# Side-chain replacements in a minibinder against the Neisseria meningitidis Smg homolog

The surface that the binder covered on the Smg homolog of Neisseria meningitidis serogroup B was mostly helical, with a methionine-rich hydrophobic patch bordered by acidic residues and a short loop. The binder, 63 residues long, laid two helices against it. All structures and outcomes described here were computed, and none was confirmed by experiment.

Target sequence: MTEVIAYLIEHFQDFDTCPPPEDLGMLLEEAGFDTMEIGNTLMMMEVLLNSSEFSAEPADSGALRVYSKEETDNLPQEVMGLMQYLIEEKAVSCEQREIIIHALMHIPGDEITVDTAKVLTLLLLWANKSELPVLVGDELMSALLLDNKPTMN

Starting binder: GLEEKLERLKRRKQWFKNFFLKILRKYKNAENAEEIARKVKKQMKFFSKYFTKQIEEVEKLLQ

Folding the sequences together gives this model.
């Protein structure tokens, strides 16, 4: 999944320049990506990008996010820490945070890492043409450089 | 508009269904076929619920 997202961000300016999933799936297969990872990535794109279509309000809520038992059982503490960091830096809205958490909860449990969360955050922000503070952008981009990539699970 | 969004959702739901069914057929005889099938079926259940909900919401707005 991380490698497919890196390919998309490298080859397309934003989501508006991406072909539809039908054509993109064929392109990714021709590029040699694993079929399961293609399907998972395209599905995550659908969830992230179509459920977030309007409400990128500034992060003006001071309330801490309370995580459920199901979420704390499946999300590493580092991921929850990342979500809080992104809110505090105003890199994502509270609504975008919820979309990212929802997407993470549907990844197979042994693949939920801080790097995956960073990559999904980049995908959402790239698709929405969002500007980022330089330090936050560097933090998220480190997950795509493959020198620190998760193993293919 | 909403009519175009509804058509797009239905088309994408069918496309994802066909794509994941292709994965099931491709790996039917693999050593880890049961593990692959469980993962694929979990994802199919998830996206089916997702698209059904999105389609129902758009259909309500069109009424």
């Amino acid at each position: 999944m991380t490698e497919v997202i890196a390919y998309l961000i490298e080859h397309f300016q934003d989501f508006d320049t991406c072909p539809p999933p039908e054509d993109l799936g064929m392109l990714l297969e021709e590029a040699g990506f694993d079929t399961m990872e293609i399907g998972n990535t395209l599905m995550m794109m659908e969830v992230l990008l179509n459920s977030s279509e309007f409400s990128a309000e500034p992060a003006d809520s001071g309330a801490l996010r309370v995580y459920s038992k199901e979420e704390t059982d499946n999300l590493p503490q580092e991921v929850m820490g990342l979500m809080q960091y992104l809110i505090e830096e105003k890199a994502v809205s509270c609504e975008q945070r919820e979309i990212i958490i929802h997407a993470l909860m549907h990844i197979p449990g042994d693949e939920i890492t801080v790097d995956t969360a960073k990559v999904l955050t980049l995908l959402l922000l790239w698709a929405n043409k969002s500007e980022l503070p330089v330090l936050v952008g560097d933090e998220l981009m480190s997950a795509l450089l493959l020198d620190n990539k998760p193993t293919m699970n | 508009g909403l009519e175009e969004k509804l058509e797009r959702l239905k088309r994408r739901k069918q496309w994802f269904k066909n794509f994941f069914l292709k994965i099931l057929r491709k790996y039917k005889n693999a050593e880890n076929a049961e593990e692959i099938a469980r993962k694929v079926k979990k994802q199919m259940k998830f996206f089916s619920k997702y698209f059904t909900k999105q389609i129902e919401e758009v259909e309500k707005l069109l009424q």

On binder helix 1, W15, F16, F19, F20 and I23 covered a stretch of the target that included P21, T35, M36, G39, L42 and M43. Helix 2 extended the interface to target V47 and H106. Each step made one replacement in the baseline, the best design up to that point.

## Step 1: K5Q

K5, on binder helix 1, formed a salt bridge with target E53. Were the binder to take on K5Q, the predicted result would be an improvement in binding. The glutamine kept a hydrogen bond to E53, while binder R12 and K42 gained salt bridges to target E22 and D110, respectively, and binder Q43 gained a hydrogen bond to target E111. These distant contacts may have supplied the benefit, and K5Q entered the baseline.

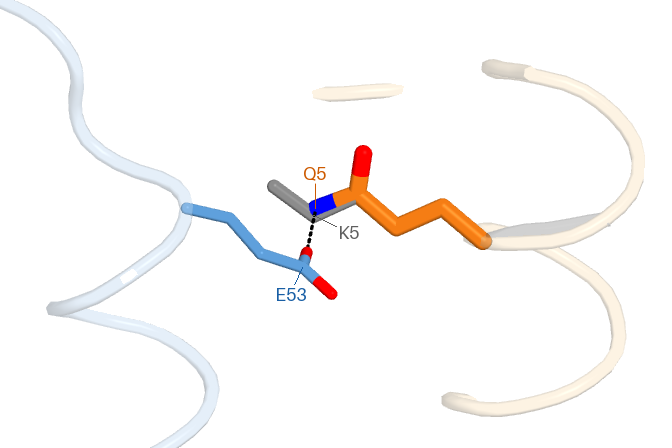
K5Q beside target E53, with the old binder laid onto the new pose, the old side chain in gray, the new in orange and the target residue in blue. The close-ups each come from a single predicted structure, whose polar contacts are dashed; the text follows the consensus of the predictions, so the two can differ.

## Step 2: I23A

Further along helix 1, I23 rested against target T35 and M36. On this prediction, I23A would make binding much weaker. Alanine only grazed T35, and the recently gained links to target E22 and E111 disappeared. A methyl group was probably too small to cover this end of the patch.

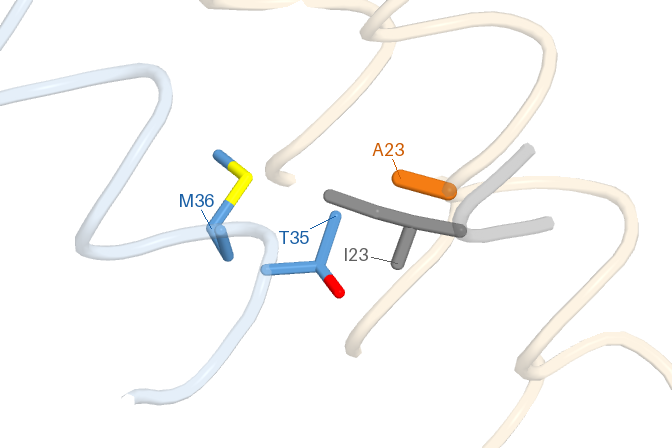
I23A with target T35 and M36.

## Step 3: V40M

V40 met target M36 from helix 2. Carrying V40M, the binder formed a modelled interaction far weaker than that of the baseline. It could not be placed reliably on the target, so crowding by the longer side chain remained a conjecture.

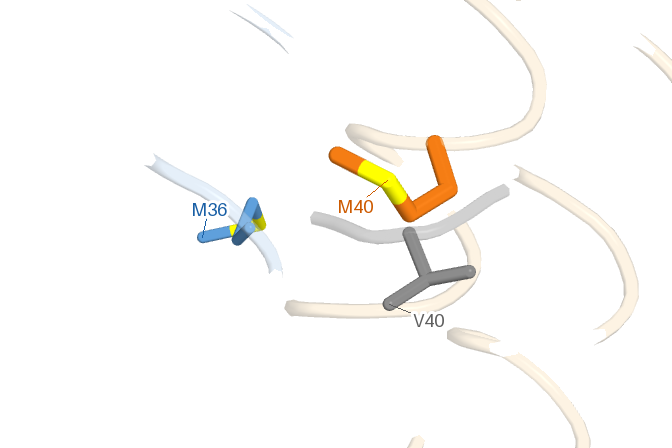
V40M beside target M36.

## Step 4: R12L

R12, on helix 1, lay against target P21 and E46 and formed salt bridges with E22 and E46. With R12L in this baseline, the expected result was a large loss of binding. No dependable arrangement of the complex emerged, leaving no contacts from which to read a cause.

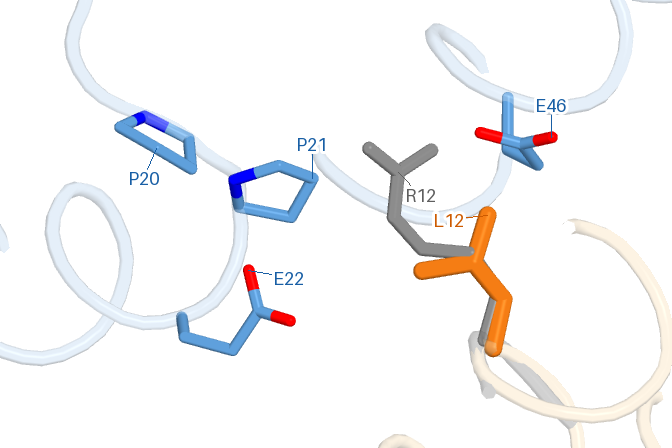
R12L among target P20, P21, E22 and E46.

## Step 5: F46I

In the baseline, F46 on helix 2 contacted target M43 and the loop residues I107 and P108. F46I was predicted to make binding much weaker. The binder's position became uncertain, and the shorter, branched isoleucine may have been unable to span helix and loop as the ring did.

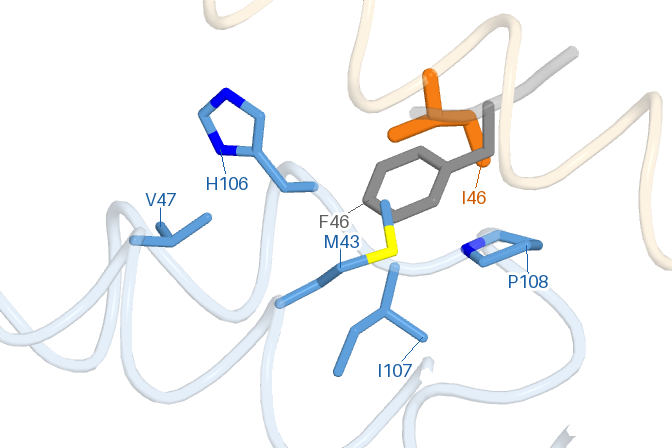
F46I with target M43, V47, H106, I107 and P108.

## Step 6: F47A

The neighbouring binder residue, F47, leaned on target M43. With F47A, the computed interaction was stronger than that of the baseline. Alanine still touched M43, and binder F20 now reached it as well, which suggested that removing the ring let helix 1 settle against the methionine. The baseline became K5Q+F47A.

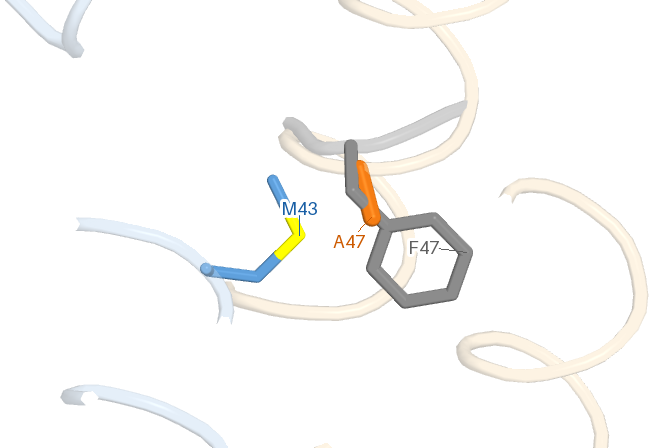
F47A beside target M43.

## Step 7: F46K

Binder F46 still bridged target M43, I107 and P108. Were the binder to adopt F46K, the predicted result would be a large loss of binding. Lysine only brushed target H106 and I107, and the binder shifted, losing contacts that included that of its F20 with target M43. A charged, flexible side chain apparently suited this nonpolar site poorly.

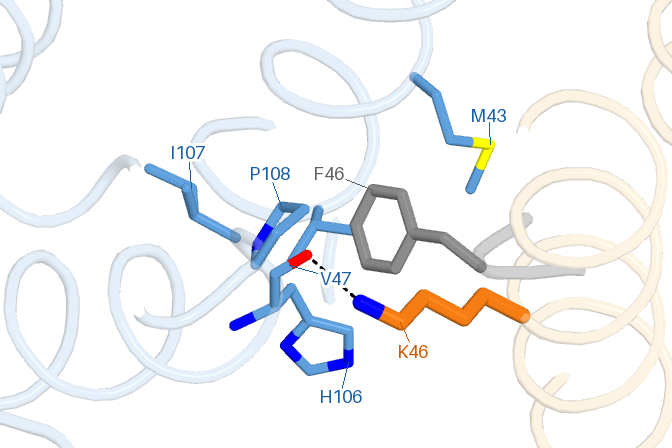
F46K with target M43, V47, H106, I107 and P108.

## Step 8: F46M

F46M exchanged the same ring, against target M43, I107 and P108, for a flexible nonpolar chain. On this prediction, it would make binding weaker. Methionine kept all three partners, but binder F20 left M43, and binder R11 and K42 lost their salt bridges to target E22 and D110. Hydrophobicity seemed to substitute only partly for the ring's flat, rigid shape.

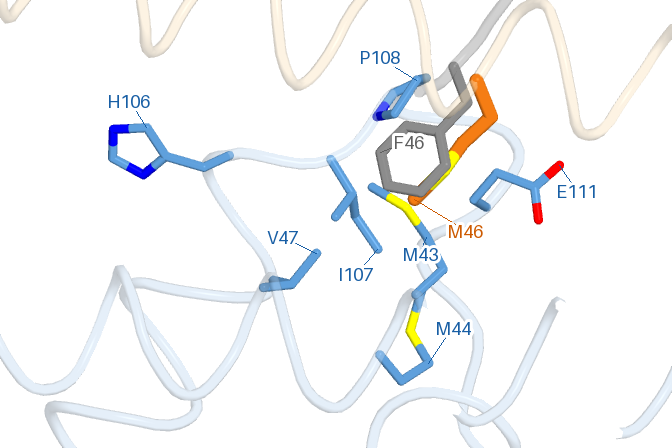
F46M among target M43, M44, V47, H106, I107, P108 and E111.

## Step 9: W15Y

W15, on helix 1, covered target P21, E22 and L42. Carrying W15Y, the binder formed a predicted interaction that roughly matched that of the baseline. Tyrosine lost L42 but kept the other two and hydrogen-bonded to the backbone of P21, perhaps offsetting its smaller ring. The baseline retained tryptophan.

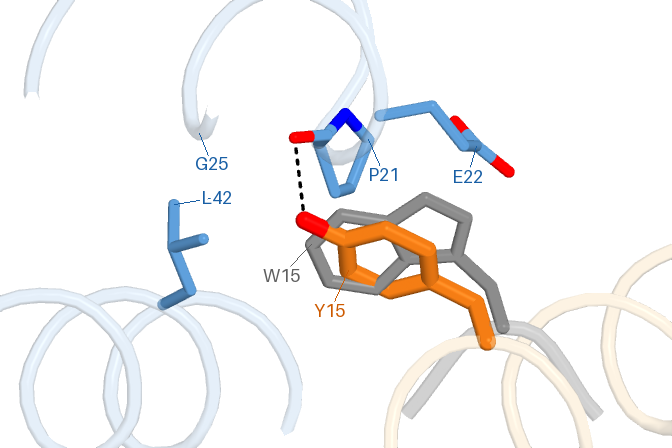
W15Y with target P21, E22, G25 and L42.

## Step 10: R12F

Binder R12 touched target P21 and paired with both E22 and E46. With R12F, the expected result was a large loss of binding. Phenylalanine contacted P21 and E46, and binder R8 took up a salt bridge with E46, but binder F20 lost target M43. The bulky ring may have disturbed the seating of helix 1.

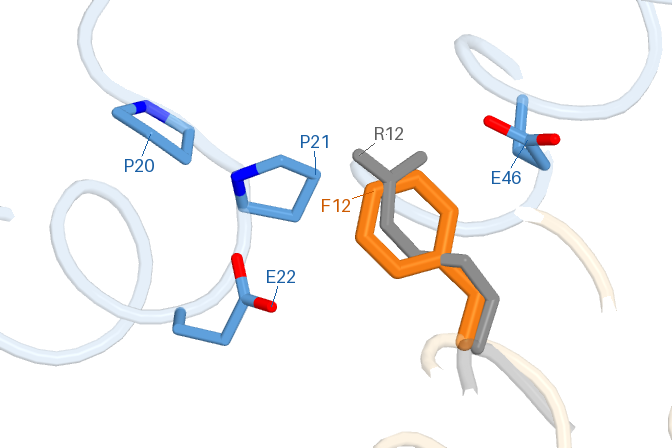
R12F among target P20, P21, E22 and E46.

## Step 11: F16L

F16, midway along helix 1, sat against target L42, M43 and E46. F16L was computed to make binding much weaker. The prediction gave no trustworthy placement, although leucine plausibly left this central site underfilled.

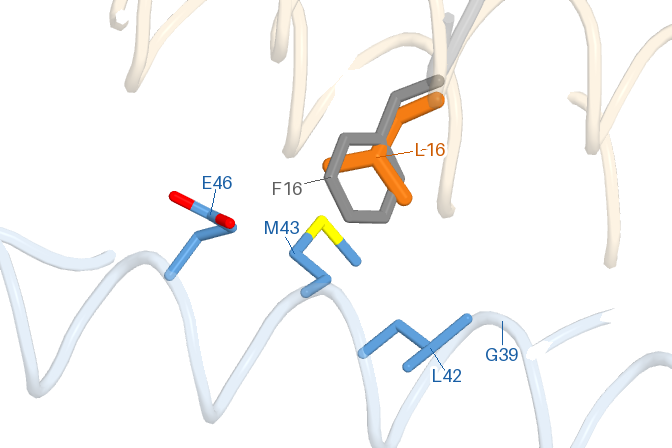
F16L with target G39, L42, M43 and E46.

## Step 12: L9A

L9, on helix 1, made only glancing contact with target E46 and N50. With L9A, the modelled interaction was weaker than that of the baseline. Alanine had no consistent target partner. So small a change in contacts did not readily explain the loss.

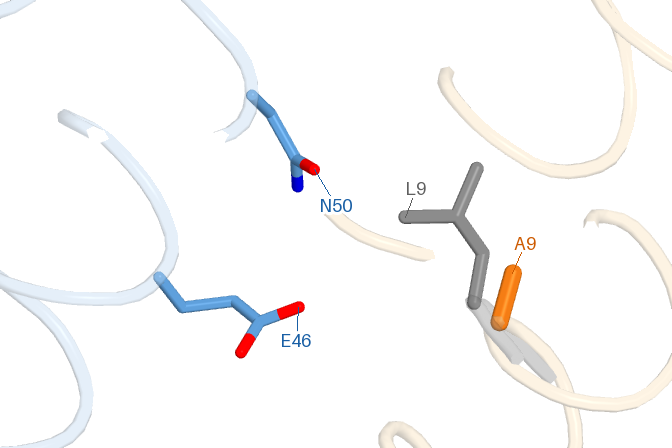
L9A near target E46 and N50.

## Step 13: R12H

R12H replaced the arginine that lay on target P21 and bridged E22 and E46. Were the binder to take it on, the predicted result would be essentially no change in binding. Histidine stayed against P21 and E46 and hydrogen-bonded to the latter, implying that salt bridges from this position were dispensable. The baseline was unchanged.

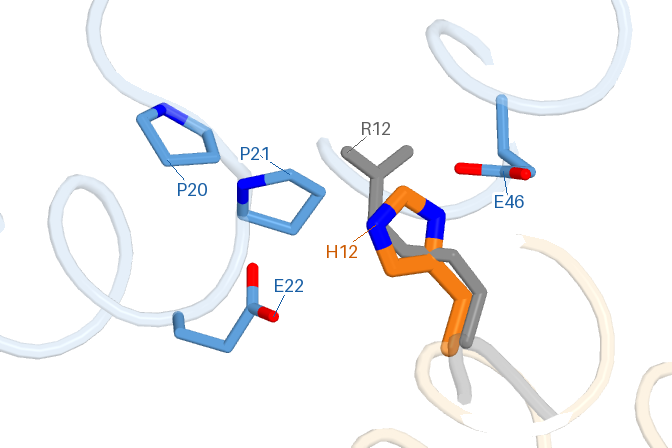
R12H among target P20, P21, E22 and E46.

## Step 14: F20Q

F20, on helix 1, lay over target G39 and M43. On this prediction, F20Q would make binding much weaker. Glutamine made no lasting contact, while binder R11 lost target E22 and binder Q43 lost target M36. Glycine leaves a hollow on a helix surface, which a nonpolar ring probably filled better than an amide.

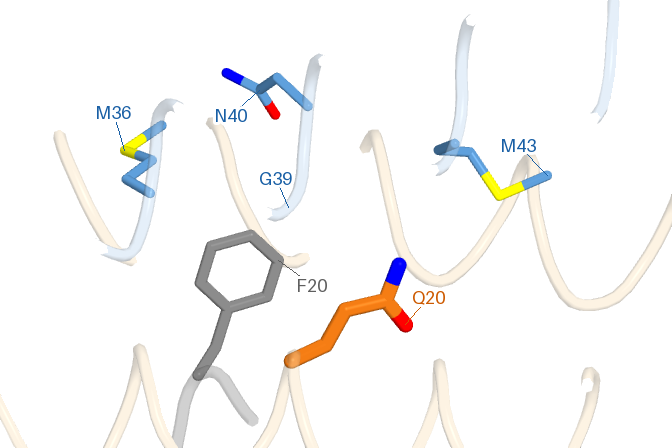
F20Q with target M36, G39, N40 and M43.

## Step 15: R12L

R12L was next made in K5Q+F47A, where the arginine still engaged target P21, E22 and E46. Carrying it, the binder formed a predicted interaction stronger than that of the baseline. Leucine nestled against P21 and E46, and binder R8 formed a salt bridge with E46, apparently dividing packing and charge pairing between two residues. Unlike phenylalanine, leucine left binder F20 on target M43.

Only F47A distinguished this variant from that of step 4, so the effect of leucine seemed to depend on its background, although variability in the predictions could have contributed. R12L joined the baseline.

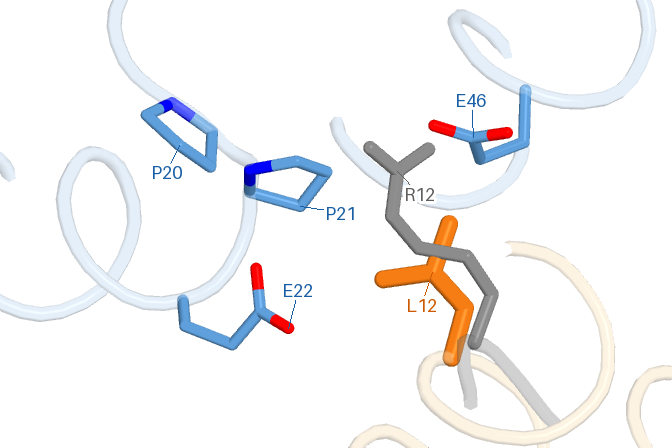
R12L with target P20, P21, E22 and E46.

## Step 16: R11K

R11, on helix 1, formed a salt bridge with target E22. With R11K, the expected result was a large loss of binding. Lysine held no steady partner, and binder L12, K42 and Q43 lost contacts with target E46, E111 and M36, respectively. Charge alone appeared insufficient without arginine's reach and broad hydrogen-bonding group, and R11 stayed.

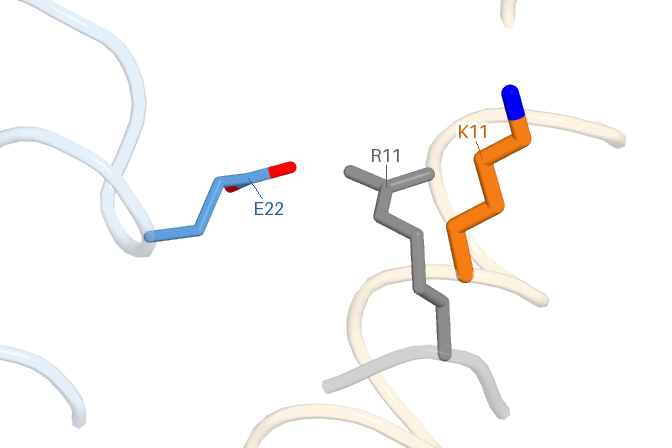
R11K beside target E22.

## The design carrying K5Q+R12L+F47A

The best design overall combined K5Q+R12L+F47A. Its interface was modelled with confidence, and its predicted binding was far stronger than that of the start.

Final binder: GLEEQLERLKRLKQWFKNFFLKILRKYKNAENAEEIARKVKKQMKFASKYFTKQIEEVEKLLQ

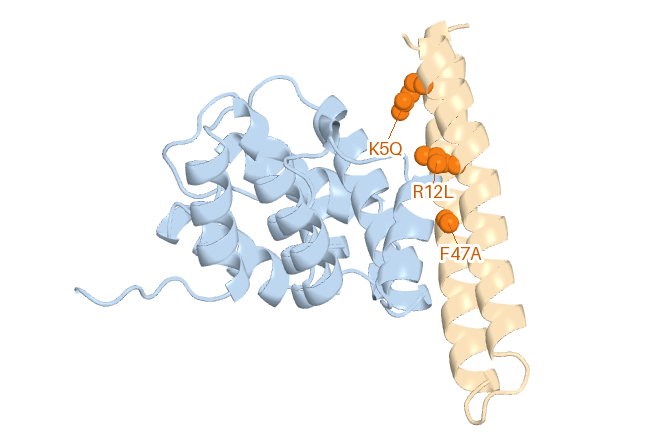
The whole final complex, with the target in pale blue, the binder in pale orange and the side chains changed by K5Q+R12L+F47A as orange spheres.

## What the target wanted from a binder

The predictions favored a nonpolar core around target M36, G39 and M43, carried by phenylalanines at binder positions 16, 20 and 46, together with I23 and V40. Position 47 did better with alanine than with a ring, and in that background compact, nonpolar leucine was the best residue tried at position 12. Position 15 accepted tryptophan or tyrosine. At the acidic rim, the favored design paired binder R11 with target E22 and binder R8 with target E46, while neutral glutamine was preferred to lysine at position 5.

The predictions argued against shrinking binder L9, F16 or I23, lengthening V40, placing phenylalanine at 12 or exchanging R11 for lysine. They also disfavored polar side chains at 20 and 46, and at 46 even nonpolar replacements fell short of the aromatic ring.